# Tuning a nanobody against a DUF3658 protein

The target is a DUF3658 domain-containing protein from Bacillales, possibly just one domain of it. The site spans helices and neighbouring loops, mixing charged side chains, tyrosines and exposed glycines.

Target: MQAVNENYYDDLIVRTAHKLHAKQKEKEFIKSGRIIGDVYGQIDTSVGDAFLEYRLRSLVYEGVFEIKGIPKGMRYYSVKLK

Starting nanobody: QVQLVESGGGLVQAGDSLRLSCAASGRTISGDTMGWFRQALGKEREFVAVISSSDGDTYYTDSVKGRFTISRDNAKNTVYLQMNSLKPEDTAVYYCARTKPFYDDDDYGASYVKYWGQGTQVTVSS

The predicted pose of the binder on its target:
């Protein structure tokens, strides 16, 4: 298995969140598990969903997403693109 | 890639219990969301149970709640389905699967499954 940069999927996460926001009547928080599930469905399965969640949390820390809830696990928090 | 091998199926009577095992090889599954699906004769595969990669939380289809328990042993790289109080309507081929997270109330379909096992037959007679 060939190694990739750890942020390789970050753009796909952001683009997926954009698509989900576009479906909303008003921009609002999206469950983190929904974003990760949709990203998971679009990729080759070389990475697990725990890694993708790690990347989403990193994007929150970097200020790309707002967070609502406690990042205890995917069902406990939601995010919204800034 | 991961290989998934189910075992523990068989012919039992209504009210009996069975424990299914799903041994994984080729990949450590501790970072993956794992689940059980089933397919009755003439029907599409349907979601049964899932166990989360991140916190070990579990989710079940309504018809099995309180009767079935999904669990995993990461040291053995194995997922289990404990099936209690079996009913004839539980008759199906049971499949272990690596799948997307089940944290949304949206439809959970087999189309999100990346890897299937070969299946194990469970037959429950009245």
């Amino acid at each position: 298995m060939q190694a990739v940069n750890e942020n390789y999927y970050d753009d796909l996460i952001v683009r997926t969140a954009h698509k989900l926001h576009a479906k909303q009547k008003e921009k609002e928080f999206i469950k983190s598990g929904r974003i990760i599930g949709d990203v998971y469905g679009q990729i080759d399965t070389s990475v697990g969903d725990a890694f993708l969640e790690y990347r989403l949390r990193s994007l929150v820390y970097e200020g790309v997403f707002e967070i609502k809830g406690i990042p205890k696990g995917m069902r406990y928090y939601s995010v919204k693109l800034k | 890639q991961v290989q998934l091998v189910e075992s523990g199926g068989g012919l039992v009577q209504a009210g009996d219990s069975l424990r299914l095992s799903c041994a994984a090889s080729g990949r450590t599954i501790s970072g993956d969301t794992m689940g059980w699906f089933r397919q009755a004769l003439g029907k599409e595969r349907e979601f049964v149970a899932v166990i989360s990669s991140s916190d070990g939380d579990t989710y079940y289809t309504d018809s099995v709640k309180g009767r079935f328990t999904i669990s995993r042993d990461n040291a053995k790289n194995t997922v289990y389905l404990q099936m209690n109080s079996l009913k004839p309507e539980d008759t199906a081929v049971y499949y272990c699967a690596r799948t997307k997270p089940f944290y949304d109330d949206d439809d959970y379909g087999a189309s999100y499954v990346k890897y299937w096992g070969q299946g194990t037959q469970v037959t429950v007679s009245s």

Numbering is sequential along each chain, with no antibody scheme. Nothing here is measured: structures and binding effects are all model predictions. Each variant mutates the nanobody and is compared with the parent, the best design so far.

## Variant 1

Problem: Binder R27 and G31, in CDR1, hydrogen-bond to the backbones of target S46 and A50, respectively. Which way, if any, would R27->I and G31->R move predicted binding?

Solution: Downward, so the parent stays. No reliable pose emerges. Isoleucine lacks a hydrogen-bonding side chain, and arginine may crowd the close backbone pairing.

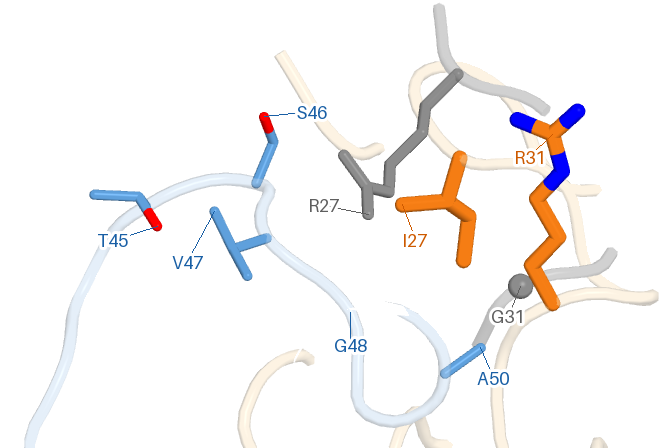
G31->R and R27->I near target S46 and A50, with old side chains gray, new ones orange and target residues blue. Throughout, dashed lines are the polar contacts of just the one model drawn; the discussion ignores those that don't recur across predictions.

## Variant 2

Problem: In CDR3, binder R98 and K114 both rest against target Y40 and T45 and hydrogen-bond to nearby target backbone. Do R98->M and K114->Q make the modelled binder stickier?

Solution: No, less sticky, and both are dropped. The pose becomes uncertain, perhaps because backbone carbonyls lose two charged donors.

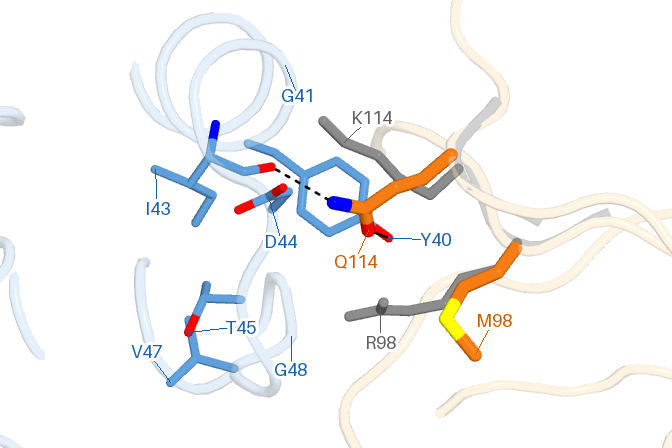
K114->Q and R98->M near target Y40, I43, T45 and V47.

## Variant 3

Problem: Binder G31 pairs with target A50, while P101 in CDR3 nestles against target I36, G37, D49 and M74. What is the expected outcome of G31->Q and P101->R?

Solution: Probably diminished binding; neither is kept. The model cannot place the binder confidently. Both mutations may add bulk where room is scarce.

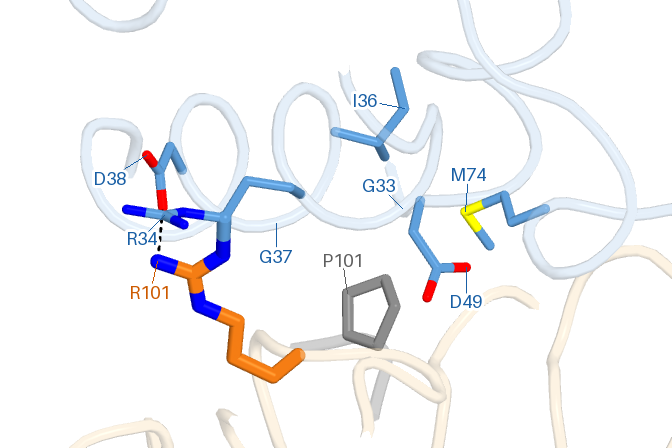
P101->R near target I36, G37, D49 and M74.

## Variant 4

Problem: Binder R27 bonds to target S46, and P101 fills the patch around target I36 and M74. Would you expect R27->L and P101->S to help engagement?

Solution: No, they should hinder it, and the parent stands. No convincing complex forms. Serine is small, so proline may offer rigidity and nonpolar contact as well as compactness.

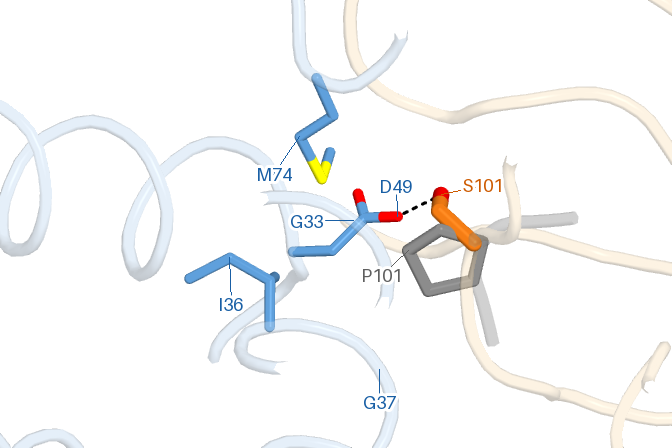
P101->S near target I36, G37 and M74.

## Variant 5

Problem: Binder S53 in CDR2 hydrogen-bonds to target D49; Y115 in CDR3 bonds to and leans on target T45. Where would S53->R and Y115->R move predicted binding?

Solution: Downward; both are discarded. The placement is unreliable. Arginine complements aspartate's charge but may not fit where a short hydroxyl does.

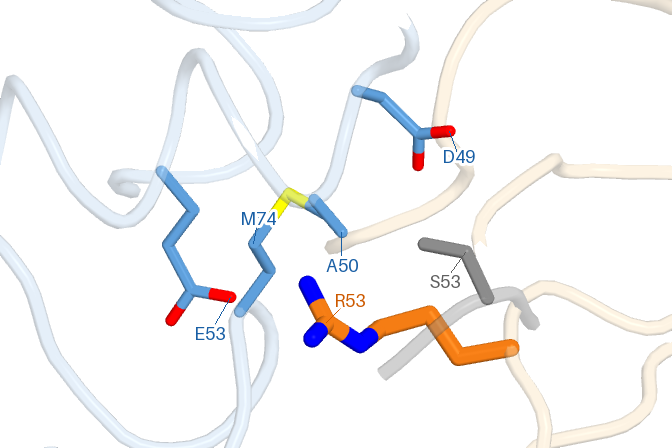
S53->R near target D49, A50 and E53, with the variant laid onto the parent's pose.

## Variant 6

Problem: Binder S53 bonds to target D49. Also in CDR2, D57 salt-bridges target R75 and hydrogen-bonds to target Y76. Are S53->G and D57->S predicted to add stickiness?

Solution: No, they reduce it, and the parent remains. No dependable pose appears, plausibly because CDR2 surrenders both a hydroxyl and a charge.

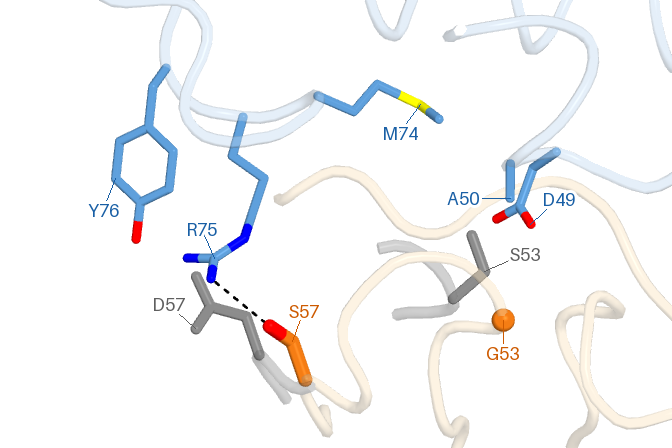
S53->G and D57->S near target D49, R75 and Y76.

## Variant 7

Problem: In CDR3, binder K100 lies against target G37, and Y112 has no lasting contact. What outcome is expected from K100->F and Y112->R?

Solution: Probably unchanged binding, so neither is adopted. F100 spreads over target G33, I36, G37, Y40, D49 and M74, while R112 bonds to target G37 and salt-bridges D38. Binder P101 loses target G37, so the new contacts may partly displace old ones.

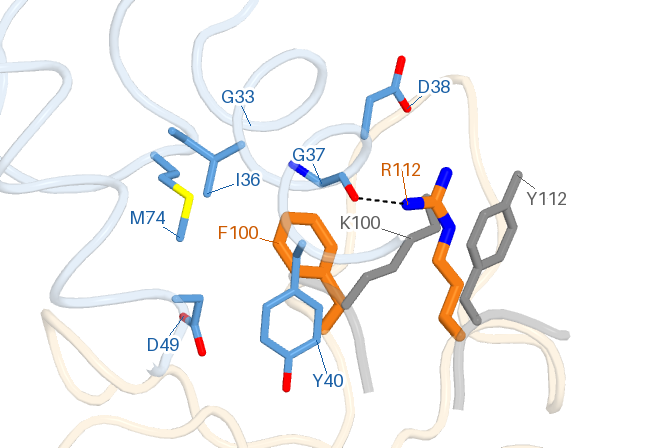
K100->F and Y112->R near target G37, D38 and Y40.

## Variant 8

Problem: Binder Y59 in CDR2 grazes target R75, and Y103 in CDR3 covers target G33. Would you expect Y59->E and Y103->F to help engagement?

Solution: No, predicted engagement seems unaffected, and the parent stays. E59 salt-bridges target R75, and F103 covers target G33 and R34. The tyrosine hydroxyl at 103 looks dispensable.

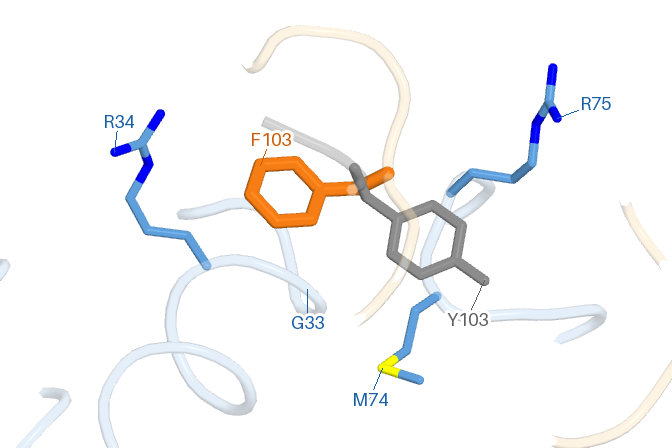
Y103->F near target G33 and R34.

## Variant 9

Problem: In CDR2, binder S54 brushes target E53, G73 and M74, and Y59 brushes target R75. Which way would S54->A and Y59->E move predicted binding?

Solution: It stays put, as does the parent. A54 only skims target E53, and binder R98 loses its packing against target T45. E59 again bridges to target R75 without net benefit, perhaps because exposed charges are already well hydrated.

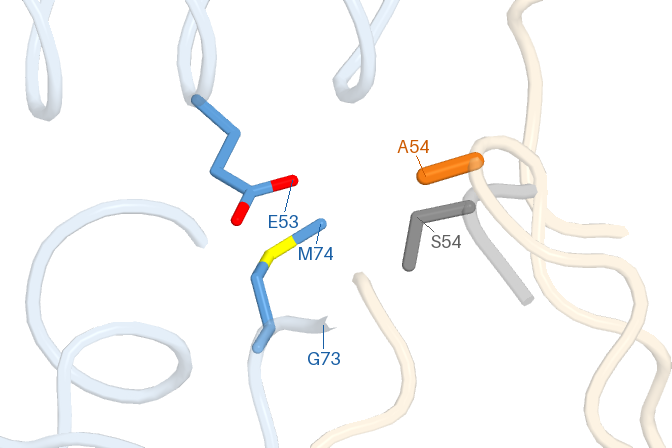
S54->A near target E53, G73 and M74.

## Variant 10

Problem: Binder D32 in CDR1 sits near the like-charged target D49; D105 in CDR3 has no stable partner. Do D32->H and D105->E make the modelled binder stickier?

Solution: Yes, stickier, and this becomes the parent. H32 hydrogen-bonds to target Y40 and packs against Y40, T45 and G48, while E105 remains unengaged. Binder R27 gains a bond to target D44, though R98 and Y115 loosen from target T45. Replacing repulsion with a fitting ring probably helps, but the mutations are not tested separately.

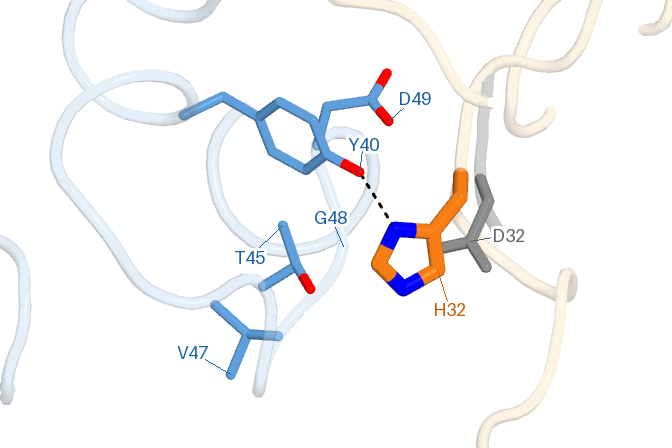
D32->H near target Y40, G48 and D49.

## Variant 11

Problem: Binder S54 now grazes target A50, and Y112 still lacks a steady contact. What is the expected outcome of S54->N and Y112->F?

Solution: Probably much improved binding, and both carry forward. N54 packs against target A50, while F112 stays off the target. Binder R27 trades bonds to target D44 and T45 for packing on S46. Asparagine's extra reach may help, but these modest changes do not explain so large a gain.

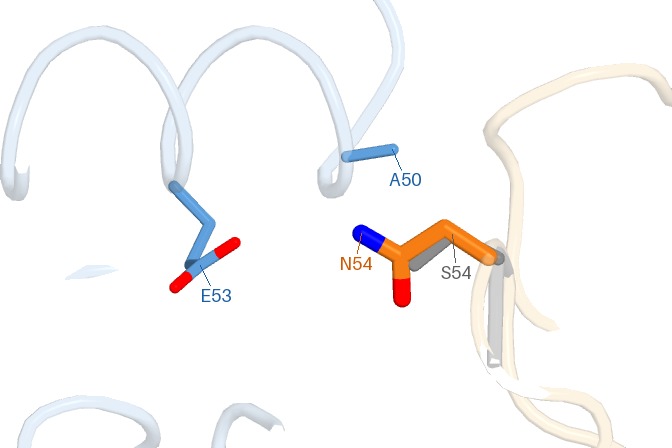
S54->N near target A50 and E53.

## Variant 12

Problem: Binder G31 now pairs with the backbone of target D49 and A50, and D57 holds target R75 and Y76. Would you expect G31->L and D57->E to help engagement?

Solution: No, they should hinder it severely; the parent is retained. The pose is no longer trustworthy. Leucine may obstruct the pairing, and glutamate, despite keeping the charge, may overreach.

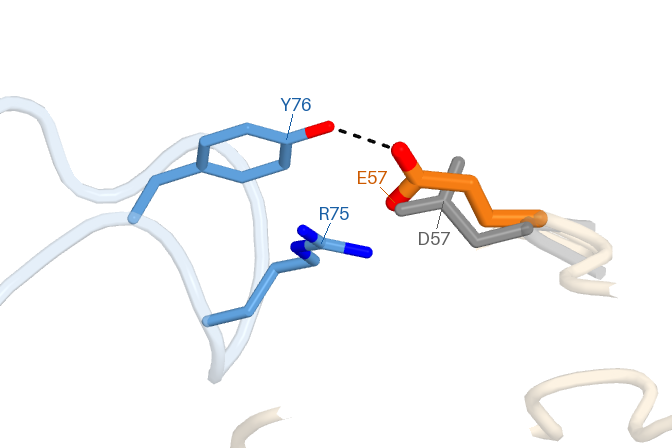
D57->E near target R75 and Y76.

## Variant 13

Problem: Binder G31 meets target D49 and A50, and F102 in CDR3 rests on target R75. In what direction would G31->A and F102->Y move predicted binding?

Solution: Sharply downward, and neither survives. No clear pose is found. Even a methyl may be too much at 31, although the added hydroxyl at 102 could contribute.

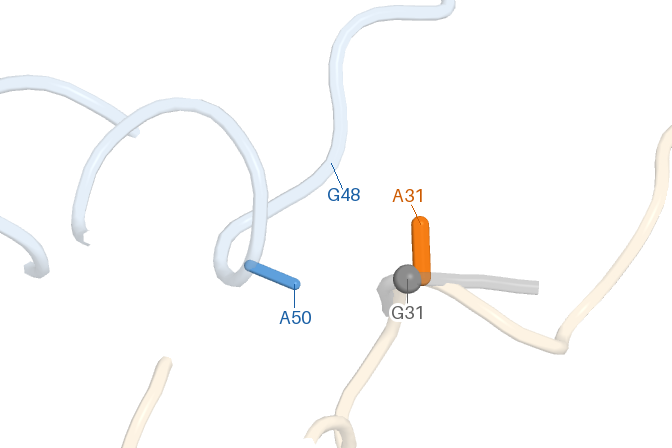
G31->A near target G48 and A50.

## Variant 14

Problem: Binder Y103 now lies across target K31, G33 and R34, while Y115 skims target D44 and T45. Are Y103->G and Y115->F predicted to add stickiness?

Solution: No, the binder looks far less sticky, so the parent stays. G103 only brushes those three residues, F115 grazes target T45, and binder R27 leaves target S46. Losing the ring at 103 is the likelier cause.

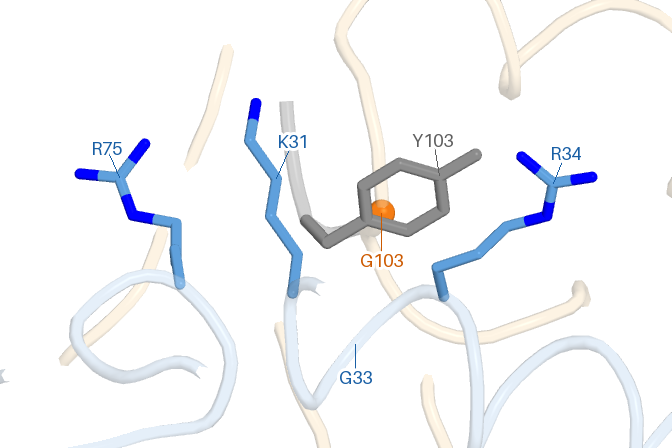
Y103->G near target K31, G33 and R34.

## Variant 15

Problem: Binder H32 bonds to target Y40 and packs against Y40 and G48; D57 holds target R75 and Y76. What outcome is expected from H32->I and D57->I?

Solution: Probably greatly diminished binding; both are dropped. I32 hardly reaches target G48 and D49, I57 merely leans on target R75, and binder S53 loses target D49 and A50. Binder R98 gains contacts, including a salt bridge to target D49, but these apparently cannot replace the lost polar anchors.

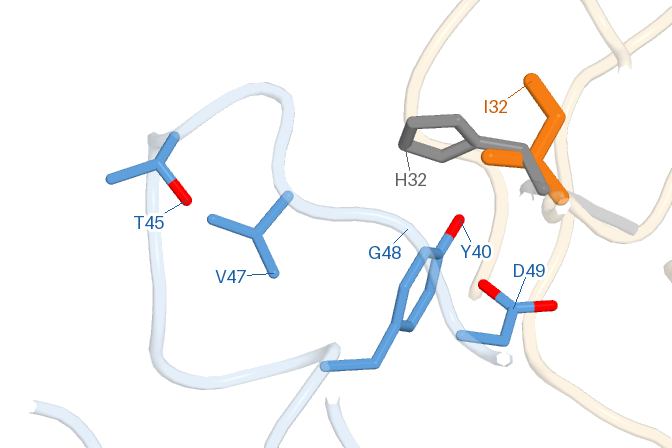
H32->I near target Y40, G48 and D49.

## Variant 16

Problem: Binder G31 pairs with target D49 and A50, and P101 sits against target I36, G37, D49 and M74. Would you expect G31->T and P101->H to help engagement?

Solution: No, they should hinder it badly, and the parent holds. The model finds no settled placement, again suggesting little room at one or both positions.

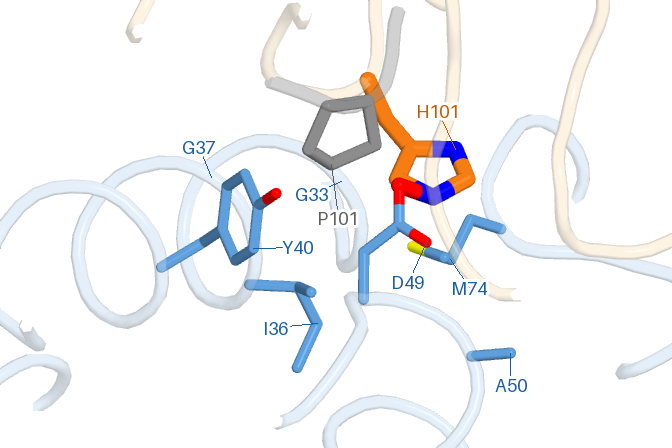
P101->H near target I36, G37, D49 and M74.

## Variant 17

Problem: Binder F102 rests on target R75, and Y115 lightly touches target D44 and T45. Which way would F102->L and Y115->V move predicted binding?

Solution: Upward, giving a new parent. L102 still packs against target R75, V115 has no steady contact, and binder P101 loses target I36. Smaller side chains might let CDR3 settle, but the contacts do not explain the gain.

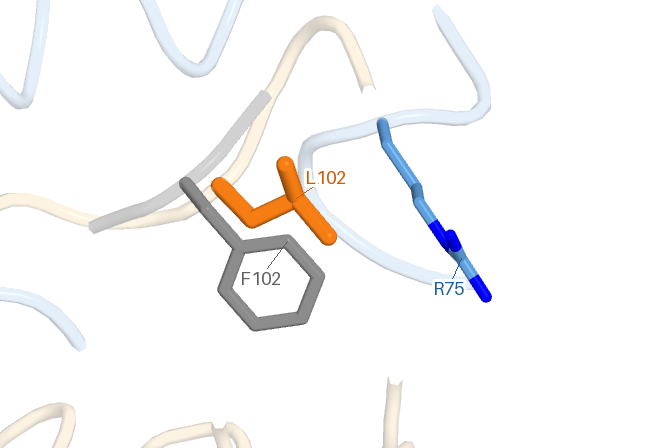
F102->L beside target R75.

## Variant 18

Problem: Binder T33 in CDR1 hydrogen-bonds to target D49 through both backbone and side chain; Y103 covers target K31, G33 and R34. Do T33->P and Y103->G make the modelled binder stickier?

Solution: No, far less sticky; the parent is kept. No credible pose remains. Proline has neither a backbone NH nor a hydroxyl to offer, and glycine again removes the ring.

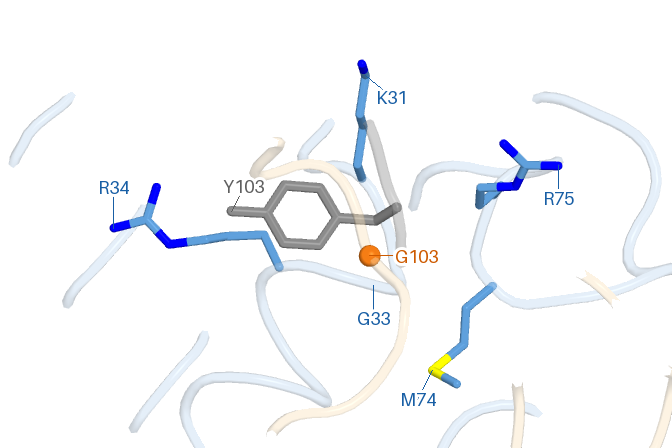
Y103->G near target K31, G33 and R34.

## What the predictions favor

The best design is variant 17, carrying D32->H, S54->N, F102->L, D105->E, Y112->F and Y115->V. It has a confidently modelled interface and far better predicted binding than the start.

Final nanobody: QVQLVESGGGLVQAGDSLRLSCAASGRTISGHTMGWFRQALGKEREFVAVISSNDGDTYYTDSVKGRFTISRDNAKNTVYLQMNSLKPEDTAVYYCARTKPLYDEDDYGASFVKVWGQGTQVTVSS

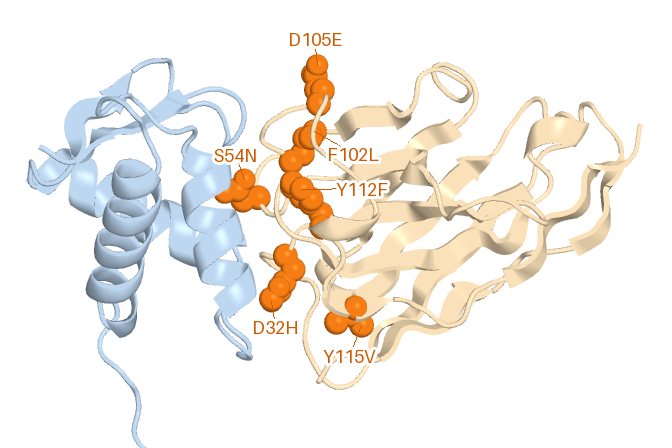
The final complex, with target pale blue, binder pale orange and side chains that differ from the start as orange spheres.

Because mutations come in pairs, single-position preferences are inferences. Around target D49 and A50, the predictions favor glycine at binder 31 and short hydrogen-bond donors at T33 and S53. Binder H32 suits target Y40, and N54 touches target A50 and, in the final model, bonds to target E53.

Target R75 is best served by binder D57, with L102 packed alongside and E105 bridging to it in the final complex. The target's glycine-bearing helix favors compact P101 and an aromatic ring at 103. Binder K114 bonds to the backbone of target Y40 and I43, while D104 pairs with target K31.

The predictions argue against any side chain at binder 31, an acid at 32, replacing D57 or P101, and stripping the ring from 103. Extra contacts or salt bridges alone do not assure better predicted binding.